Nanobody edits against Streptomyces spore-associated protein A

The nanobody covers a patch of beta strands and adjoining loops on spore-associated protein A from Streptomyces. The strands expose hydrophobic phenylalanine, methionine and isoleucine side chains among threonines and glutamines, while the loops are mostly polar. All structures and binding changes described here are computed, with none measured.

Target sequence: MAPSASAAAAGAYGCAGNQIDSYQVKTSGGAVYGNIYLYYDSSTGKNCAVNVATSAGAYGKPTFKFVMLVKCVAGTSAGSTCVQDTYIQDPTNTGVNYSQYAGPVSISAAGRCISVTGIISLSSGPTSSQAAYTGNATHCG

Starting nanobody: QVQLVESGGGLVQPGRSLRLSCAASGYTKSLFYMAWYRQAPGKQRELVASILVGGLISYADSVKGRFTISRDNGKNTVYLQMNSLKPEDTAVYYCNVNMNNYWGQGTQVTVSS

A model of the two together, with the target as the first chain:
Amino acid sequence: MAPSASAAAAGAYGCAGNQIDSYQVKTSGGAVYGNIYLYYDSSTGKNCAVNVATSAGAYGKPTFKFVMLVKCVAGTSAGSTCVQDTYIQDPTNTGVNYSQYAGPVSISAAGRCISVTGIISLSSGPTSSQAAYTGNATHCG
Amino acid sequence: QVQLVESGGGLVQPGRSLRLSCAASGYTKSLFYMAWYRQAPGKQRELVASILVGGLISYADSVKGRFTISRDNGKNTVYLQMNSLKPEDTAVYYCNVNMNNYWGQGTQVTVSS
């Protein structure tokens, strides 16, 4: 279950700060296998993301669940393609499966855009056509 | 216009090697995922290998140890090095990016004596 608005004032799933966005991780048919929650912690200046499976996305079963934050190269405009400067991801190793969520992952991106990617699979490893979300450049502050 | 162009297929004898290439163009998003699939006559399309921008790689069990996926981020190109080819590897090979439903024409690989 996603945190309520009052619970989202405190971070969730290991992310600190306040929730500033969320993204649905969908199959091509529109089924929602996961929700990515994006947090910002003003005390550290970090963005933090987590990708939490839904029941349809095998919540509670060890399958491939993945989340990544990318800091876009300088000069990237909101809504455009995010060319990677640096990134952080979870997991970092092949064969790692999670039962509930991937993350948290945090990155400092002051003055830069970020991009968020999440994957939820019903099996081990990154299999195609399960569910994915990837965004263009956003939160460019 | 999104375009995927697969190349490098051919007819080879068992035990030989081929290297497939796929160039991706027309994308407006970062290519976080690149993969090779194959489809033999009368079979469903199946994943062969995948690679994430962060370096995570996955292989189908049937090709593990024989095939190697790699990517060139500067060219938006993914490769599949196929060693020790077997007749069972005969199929049309397709690349895929970002787990989308767009598919090119593919490249035929035929392994027979």
């Amino acid at each position: 279950m996603a945190p309520s608005a009052s619970a989202a004032a405190a971070g969730a799933y290991g992310c600190a700060g306040n929730q500033i966005d969320s993204y649905q991780v969908k199959t091509s048919g529109g089924a929602v296998y996961g929700n990515i929650y994006l947090y910002y912690d003003s005390s550290t200046g970090k963005n933090c993301a987590v990708n939490v499976a839904t029941s349809a996305g095998a919540y509670g079963k060890p399958t491939f669940k993945f989340v990544m934050l990318v800091k876009c190269v300088a000069g990237t405009s909101a809504g455009s393609t995010c060319v990677q400067d640096t990134y952080i991801q979870d997991p970092t190793n092949t064969g790692v499966n999670y039962s509930q969520y991937a993350g948290p992952v945090s990155i400092s991106a002051a003055g830069r855009c970020i991009s968020v990617t999440g994957i939820i699979s019903l099996s081990s490893g990154p299999t195609s056509s399960q569910a994915a979300y990837t965004g263009n450049a956003t939160h460019c502050g | 216009q999104v375009q995927l162009v697969e190349s490098g297929g051919g007819l080879v004898q068992p035990g030989r090697s081929l290297r497939l290439s796929c160039a991706a163009s027309g994308y407006t998003k970062s290519l976080f995922y690149m993969a090779w699939y194959r489809q033999a006559p009368g079979k469903q399309r199946e994943l062969v290998a995948s690679i994430l921008v962060g370096g995570l790689i996955s292989y189908a069990d049937s090709v593990k140890g024989r095939f190697t996926i790699s990517r060139d981020n500067g060219k938006n190109t993914v490769y599949l090095q196929m060693n020790s080819l077997k007749p069972e590897d005969t199929a049309v090979y397709y690349c895929n990016v970002n787990m989308n439903n767009y598919w090119g024409q593919g490249t035929q690989v035929t392994v027979s004596s």

Numbering is sequential along each chain and follows no antibody scheme. At the start, the binder's first loop, CDR1, forms hydrogen bonds through Thr28, Lys29 and Ser30 and rests Phe32 on the strands. CDR2 adds hydrophobic contacts through Leu52, Val53 and Leu56, as does CDR3 through Met99. Each mutant is built on and compared with the working design, meaning the best so far.

F32M+Y33N scores below the starting design. Binder Phe32 lies against target Thr117, Ile119 and Thr134, while binder Tyr33 only grazes target Pro126 and Thr127. The mutant cannot be placed reliably, so its contacts are unknown. A flexible methionine may cover the strands less well than a flat ring, though both aromatics are lost together.

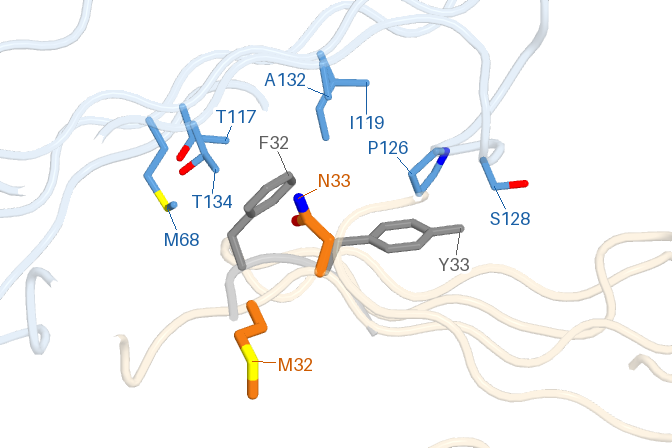
F32M+Y33N laid onto the earlier pose, with old side chains gray, new ones orange and target residues, including Thr117, Ile119 and Pro126, blue. Only one of the repeated predictions is pictured each time, with dashes for its possible hydrogen bonds; the text counts only contacts that most of the models share.

Predicted binding is reduced with S30A+F32L. Alanine lacks the hydroxyl through which binder Ser30 bonds to the backbone of target Cys82, and leucine keeps position 32 hydrophobic but gives up the ring. No dependable pose emerges, and either loss could be responsible.

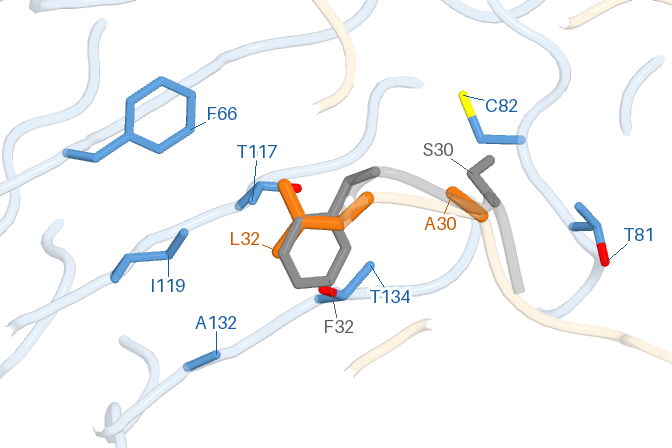
S30A+F32L near target Cys82, Thr117, Ile119 and Thr134.

T28S+L56T is far inferior by the score. Binder Thr28 bonds to target Thr81 through its backbone, which serine could in principle still do. Binder Leu56 sits against target Phe64, Phe66, Asn93 and Thr94, where a shorter, more polar threonine may leave a gap. That is an inference, since the mutant's placement is uncertain.

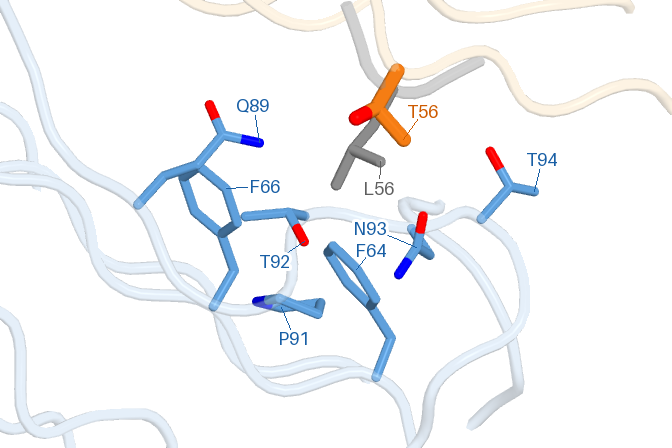
L56T laid onto the earlier pose, beside target Phe64, Phe66, Asn93 and Thr94.

Y33R+L56E is predicted to be severely damaging. Charges replace both the lightly engaged binder Tyr33 and the well-packed Leu56, and the model settles on no trustworthy arrangement. Burying a glutamate near the target's phenylalanines would plausibly be costly, although the arginine may contribute too.

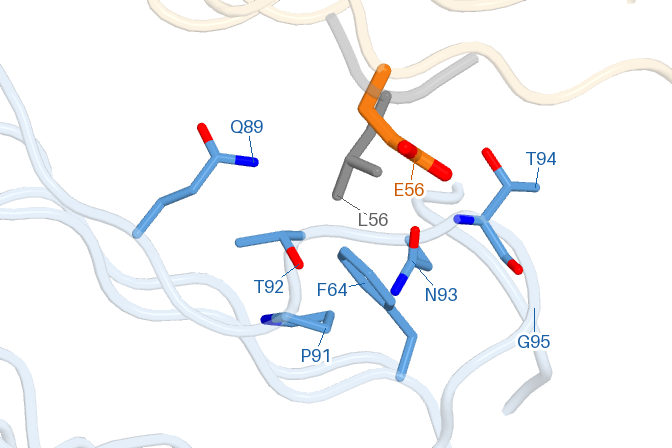
L56E laid onto the earlier pose, near target Phe64, Gln89, Asn93 and Thr94.

With S30T+F32N, predicted binding is reduced. Threonine retains a hydroxyl that might still reach target Cys82, whereas asparagine offers a small polar amide where the binder's ring meets target Ile119. Lost hydrophobic cover is a reasonable guess, but there is no reliable pose to check it against.

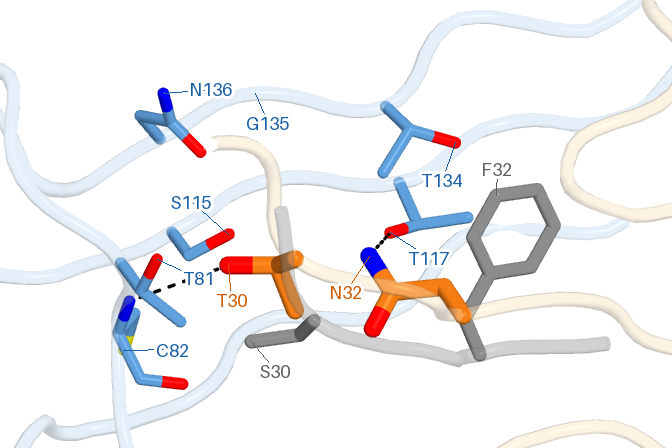
S30T+F32N with target Thr81, Cys82, Thr117 and Thr134.

F32P+L52F scores below the working design, which is still the starting sequence. Proline removes the ring and constrains the CDR1 backbone, while phenylalanine adds bulk where binder Leu52 meets target Phe66 and Ile119. Either could disturb the fit, and the new contacts remain unresolved.

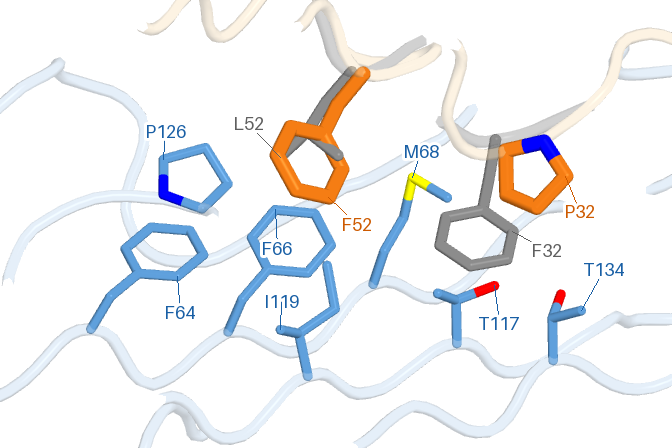
F32P+L52F laid onto the earlier pose, with target Phe66, Thr117, Ile119 and Thr134.

K29Y+N101T leaves predicted binding essentially unchanged. The hydrogen bond from binder Lys29 to the backbone of target Thr134 disappears, and Tyr29 uses its own backbone to bond with target Thr81. Binder Asn101 only brushes target Ser28, and Thr101 has no lasting contact. One bond may offset the other, but the edits are not carried forward.

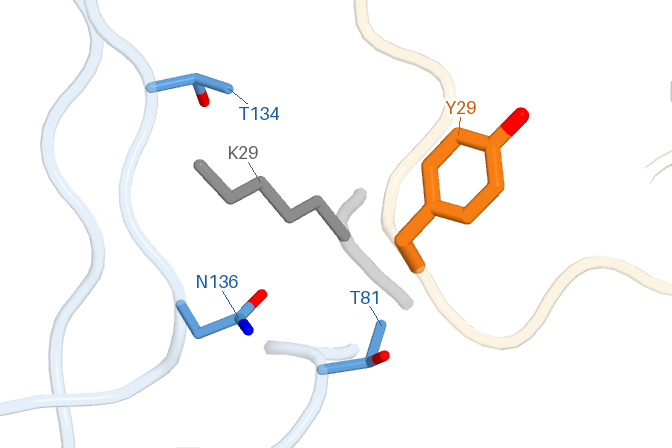
K29Y beside target Thr81, Thr134 and Asn136.

S30R+V53S is far superior by the score and becomes the working design. Where binder Ser30 bonds to the backbone of target Cys82, the longer Arg30 bonds to target Gln84 and Thr117, linking a loop and a strand. Binder position 53 exchanges valine's contact with target Met68 for a serine hydrogen bond, also to Gln84. Elsewhere, binder Lys29 gains packing against target Thr134, and binder Tyr37 loses its packing against target Ser128. A glutamine amide can both donate and accept hydrogen bonds, so a shared network around Gln84 plausibly explains the gain, with credit belonging to the pair.

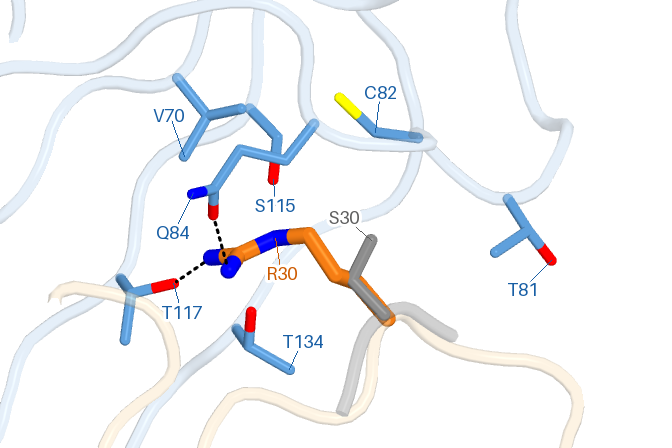
S30R among target Cys82, Gln84, Ser115 and Thr117.

R30L+L52I scores below this new working design. Binder Leu30 touches target Val70 but cannot make arginine's bonds to Gln84 and Thr117. Binder Ile52 keeps target Phe66 and trades Ile119 for Phe64, while binder Ser53 picks up target Met68. The added nonpolar contact apparently does not repay what is lost.

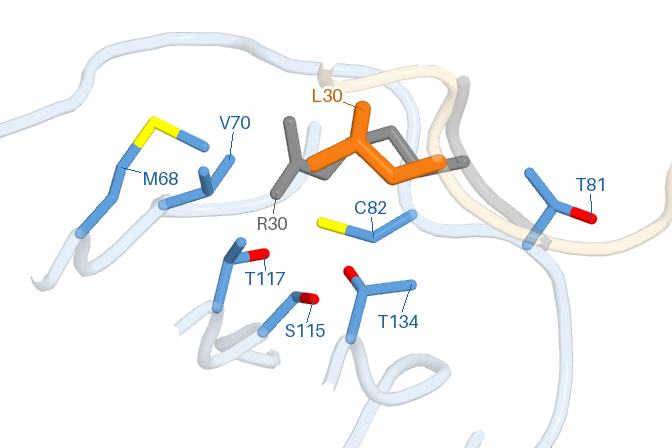
R30L with target Met68, Val70 and Thr117.

Predicted binding is sharply reduced by F32L+I57T. In the working design, binder Phe32 covers target Ala132 as well as Thr117, Ile119 and Thr134, and the backbone of binder Ile57 bonds to target Thr94. The mutant has no convincing placement. Leucine may be too small for that patch, and threonine could affect the backbone bond indirectly.

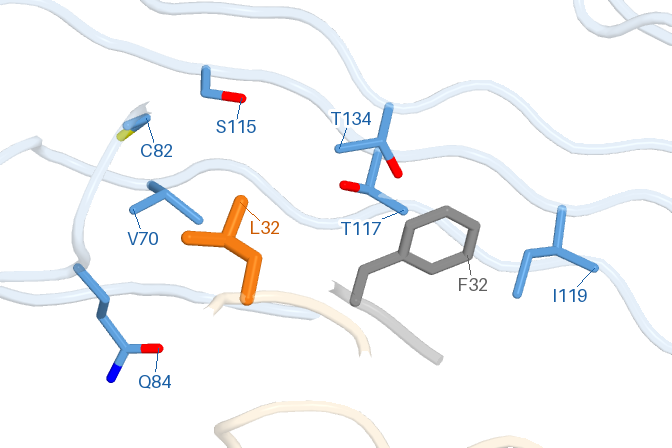
F32L near target Thr117, Ile119 and Thr134.

F32P+I57Y also scores far below the working design. The same ring contacts and backbone bond are at stake, now with a proline in CDR1 and a bulky tyrosine in CDR2. Either loop might be distorted, but without a credible pose the cause stays open.

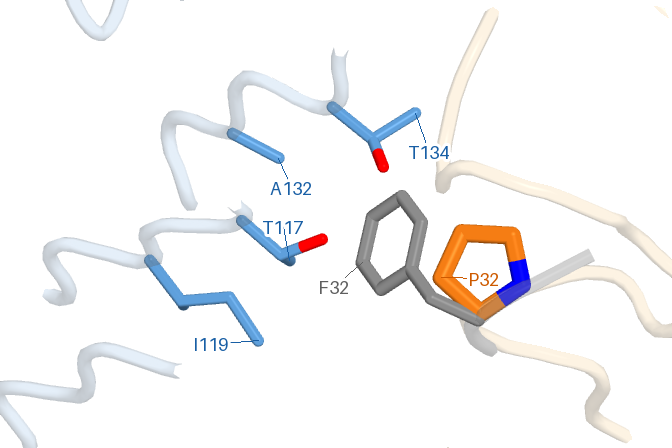
F32P laid onto the earlier pose, with target Thr117, Ile119, Ala132 and Thr134.

L52A+I57M is predicted to be strongly damaging. Alanine removes most of the binder side chain that reaches target Phe66 and Ile119, and methionine replaces the branched residue whose backbone holds target Thr94. A cavity or a looser CDR2 could explain this, though the mutant's geometry is too uncertain to tell.

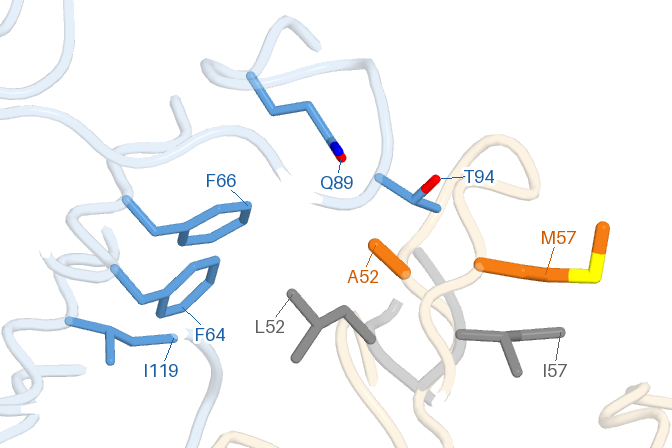
L52A+I57M beside target Phe66, Thr94 and Ile119.

K29F+M99F is inferior by the score. Binder Phe99 keeps methionine's contacts with target Ile119 and Gln130 and adds Pro126 and Ala132. Binder Phe29, however, gives up lysine's bond and packing at target Thr134 and merely skims Thr81 and Asn136. The bonds from binder Thr28 to target Thr81 and from binder Ser53 to target Gln84 also vanish. These polar losses seem to outweigh the broader CDR3 contact.

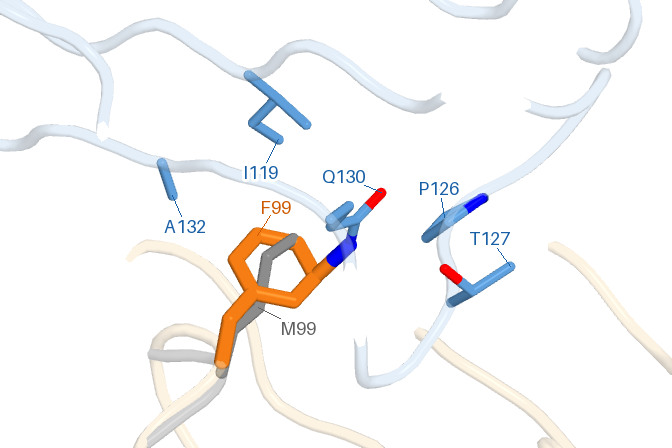
M99F among target Ile119, Pro126, Gln130 and Ala132.

L56I+N101D is predicted to be advantageous, and both edits join the working design. Binder Leu56, by now touching target Phe66 and Asn93, gives way to an isoleucine lying along target Gln89, Thr92, Asn93 and Thr94. Binder Asn101 rests against target Ser28, and Asp101 turns that contact into a hydrogen bond. Binder Ser53 adds a backbone bond to target Gln84, while binder Ser58 loses its contact with target Pro126. Isoleucine's branching may fit the target loop better, and a carboxylate is a good acceptor for serine, but neither edit is tested alone.

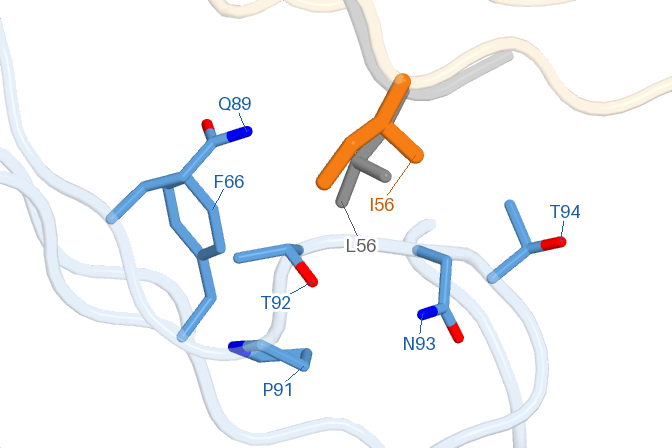
L56I with target Phe66, Gln89, Thr92, Asn93 and Thr94.

With F32V+Y59F, predicted binding is greatly reduced. The pose shifts, and binder Val32 meets target Met68 and Val70, away from the patch the ring covers. Binder Thr28 loses its bond to target Thr81, and binder Lys29 loses its hold on target Thr134. Binder Tyr27, Ile56 and Asn98 find target Val83, Phe64 and Thr81, respectively, without making up the difference. Binder position 59 goes only from no stable contact to grazing target Thr127, so the missing ring is the likelier, though unproven, cause.

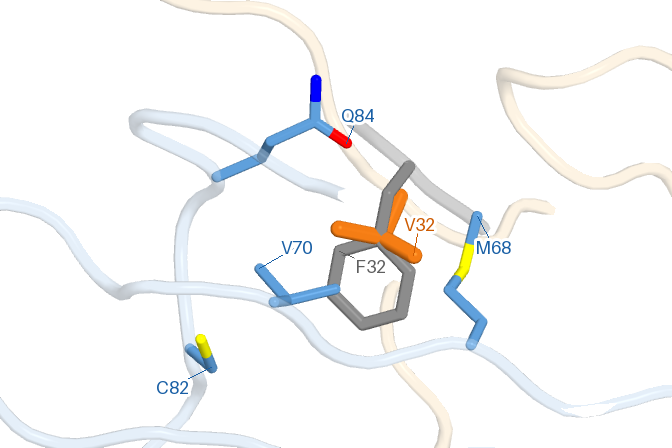
F32V with the old binder laid onto the new pose, near target Met68, Val70, Cys82 and Gln84.

The best design overall carries S30R+V53S+L56I+N101D. It scores far above the start, and its interface is predicted with moderate confidence.

Final nanobody: QVQLVESGGGLVQPGRSLRLSCAASGYTKRLFYMAWYRQAPGKQRELVASILSGGIISYADSVKGRFTISRDNGKNTVYLQMNSLKPEDTAVYYCNVNMNDYWGQGTQVTVSS

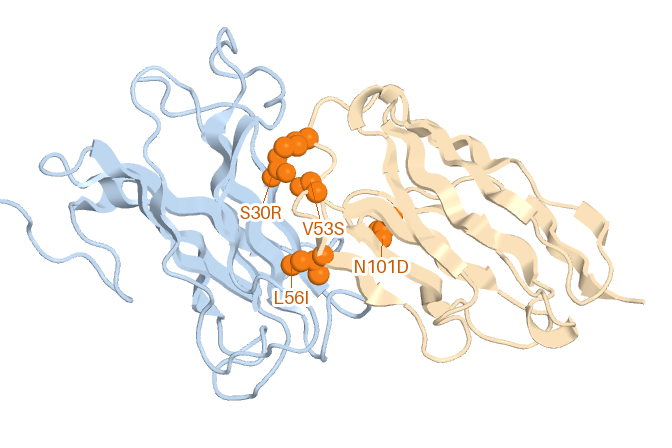
The whole final complex, with the target pale blue, the binder pale orange and side chains that differ from the start as orange spheres.

On this target, the predictions favor hydrophobic cover of the strands with hydrogen bonds around it. The cover comes from binder Phe32 over target Thr117, Ile119, Ala132 and Thr134, binder Leu52 against target Phe66, and binder Met99 beside target Ile119. Binder position 56 does best with a branched hydrocarbon, the isoleucine along target Thr92 to Thr94.

For the polar contacts, the favored binder has a long donor, Arg30, and a small hydroxyl, Ser53, converging on target Gln84, plus an acceptor, Asp101, for target Ser28. It retains Lys29 at target Thr134, along with backbone bonds from binder Thr28 to target Thr81 and from binder Gly54 to target Tyr87 and Gln89.

Since every edit comes paired, lessons about single positions are inferences. With that caveat, the predictions argue against replacing the binder's Phe32 or Leu52, disturbing Ile57, putting a polar or charged side chain at 56, or trading the hydrogen bonds to target Gln84 for more hydrophobic contact.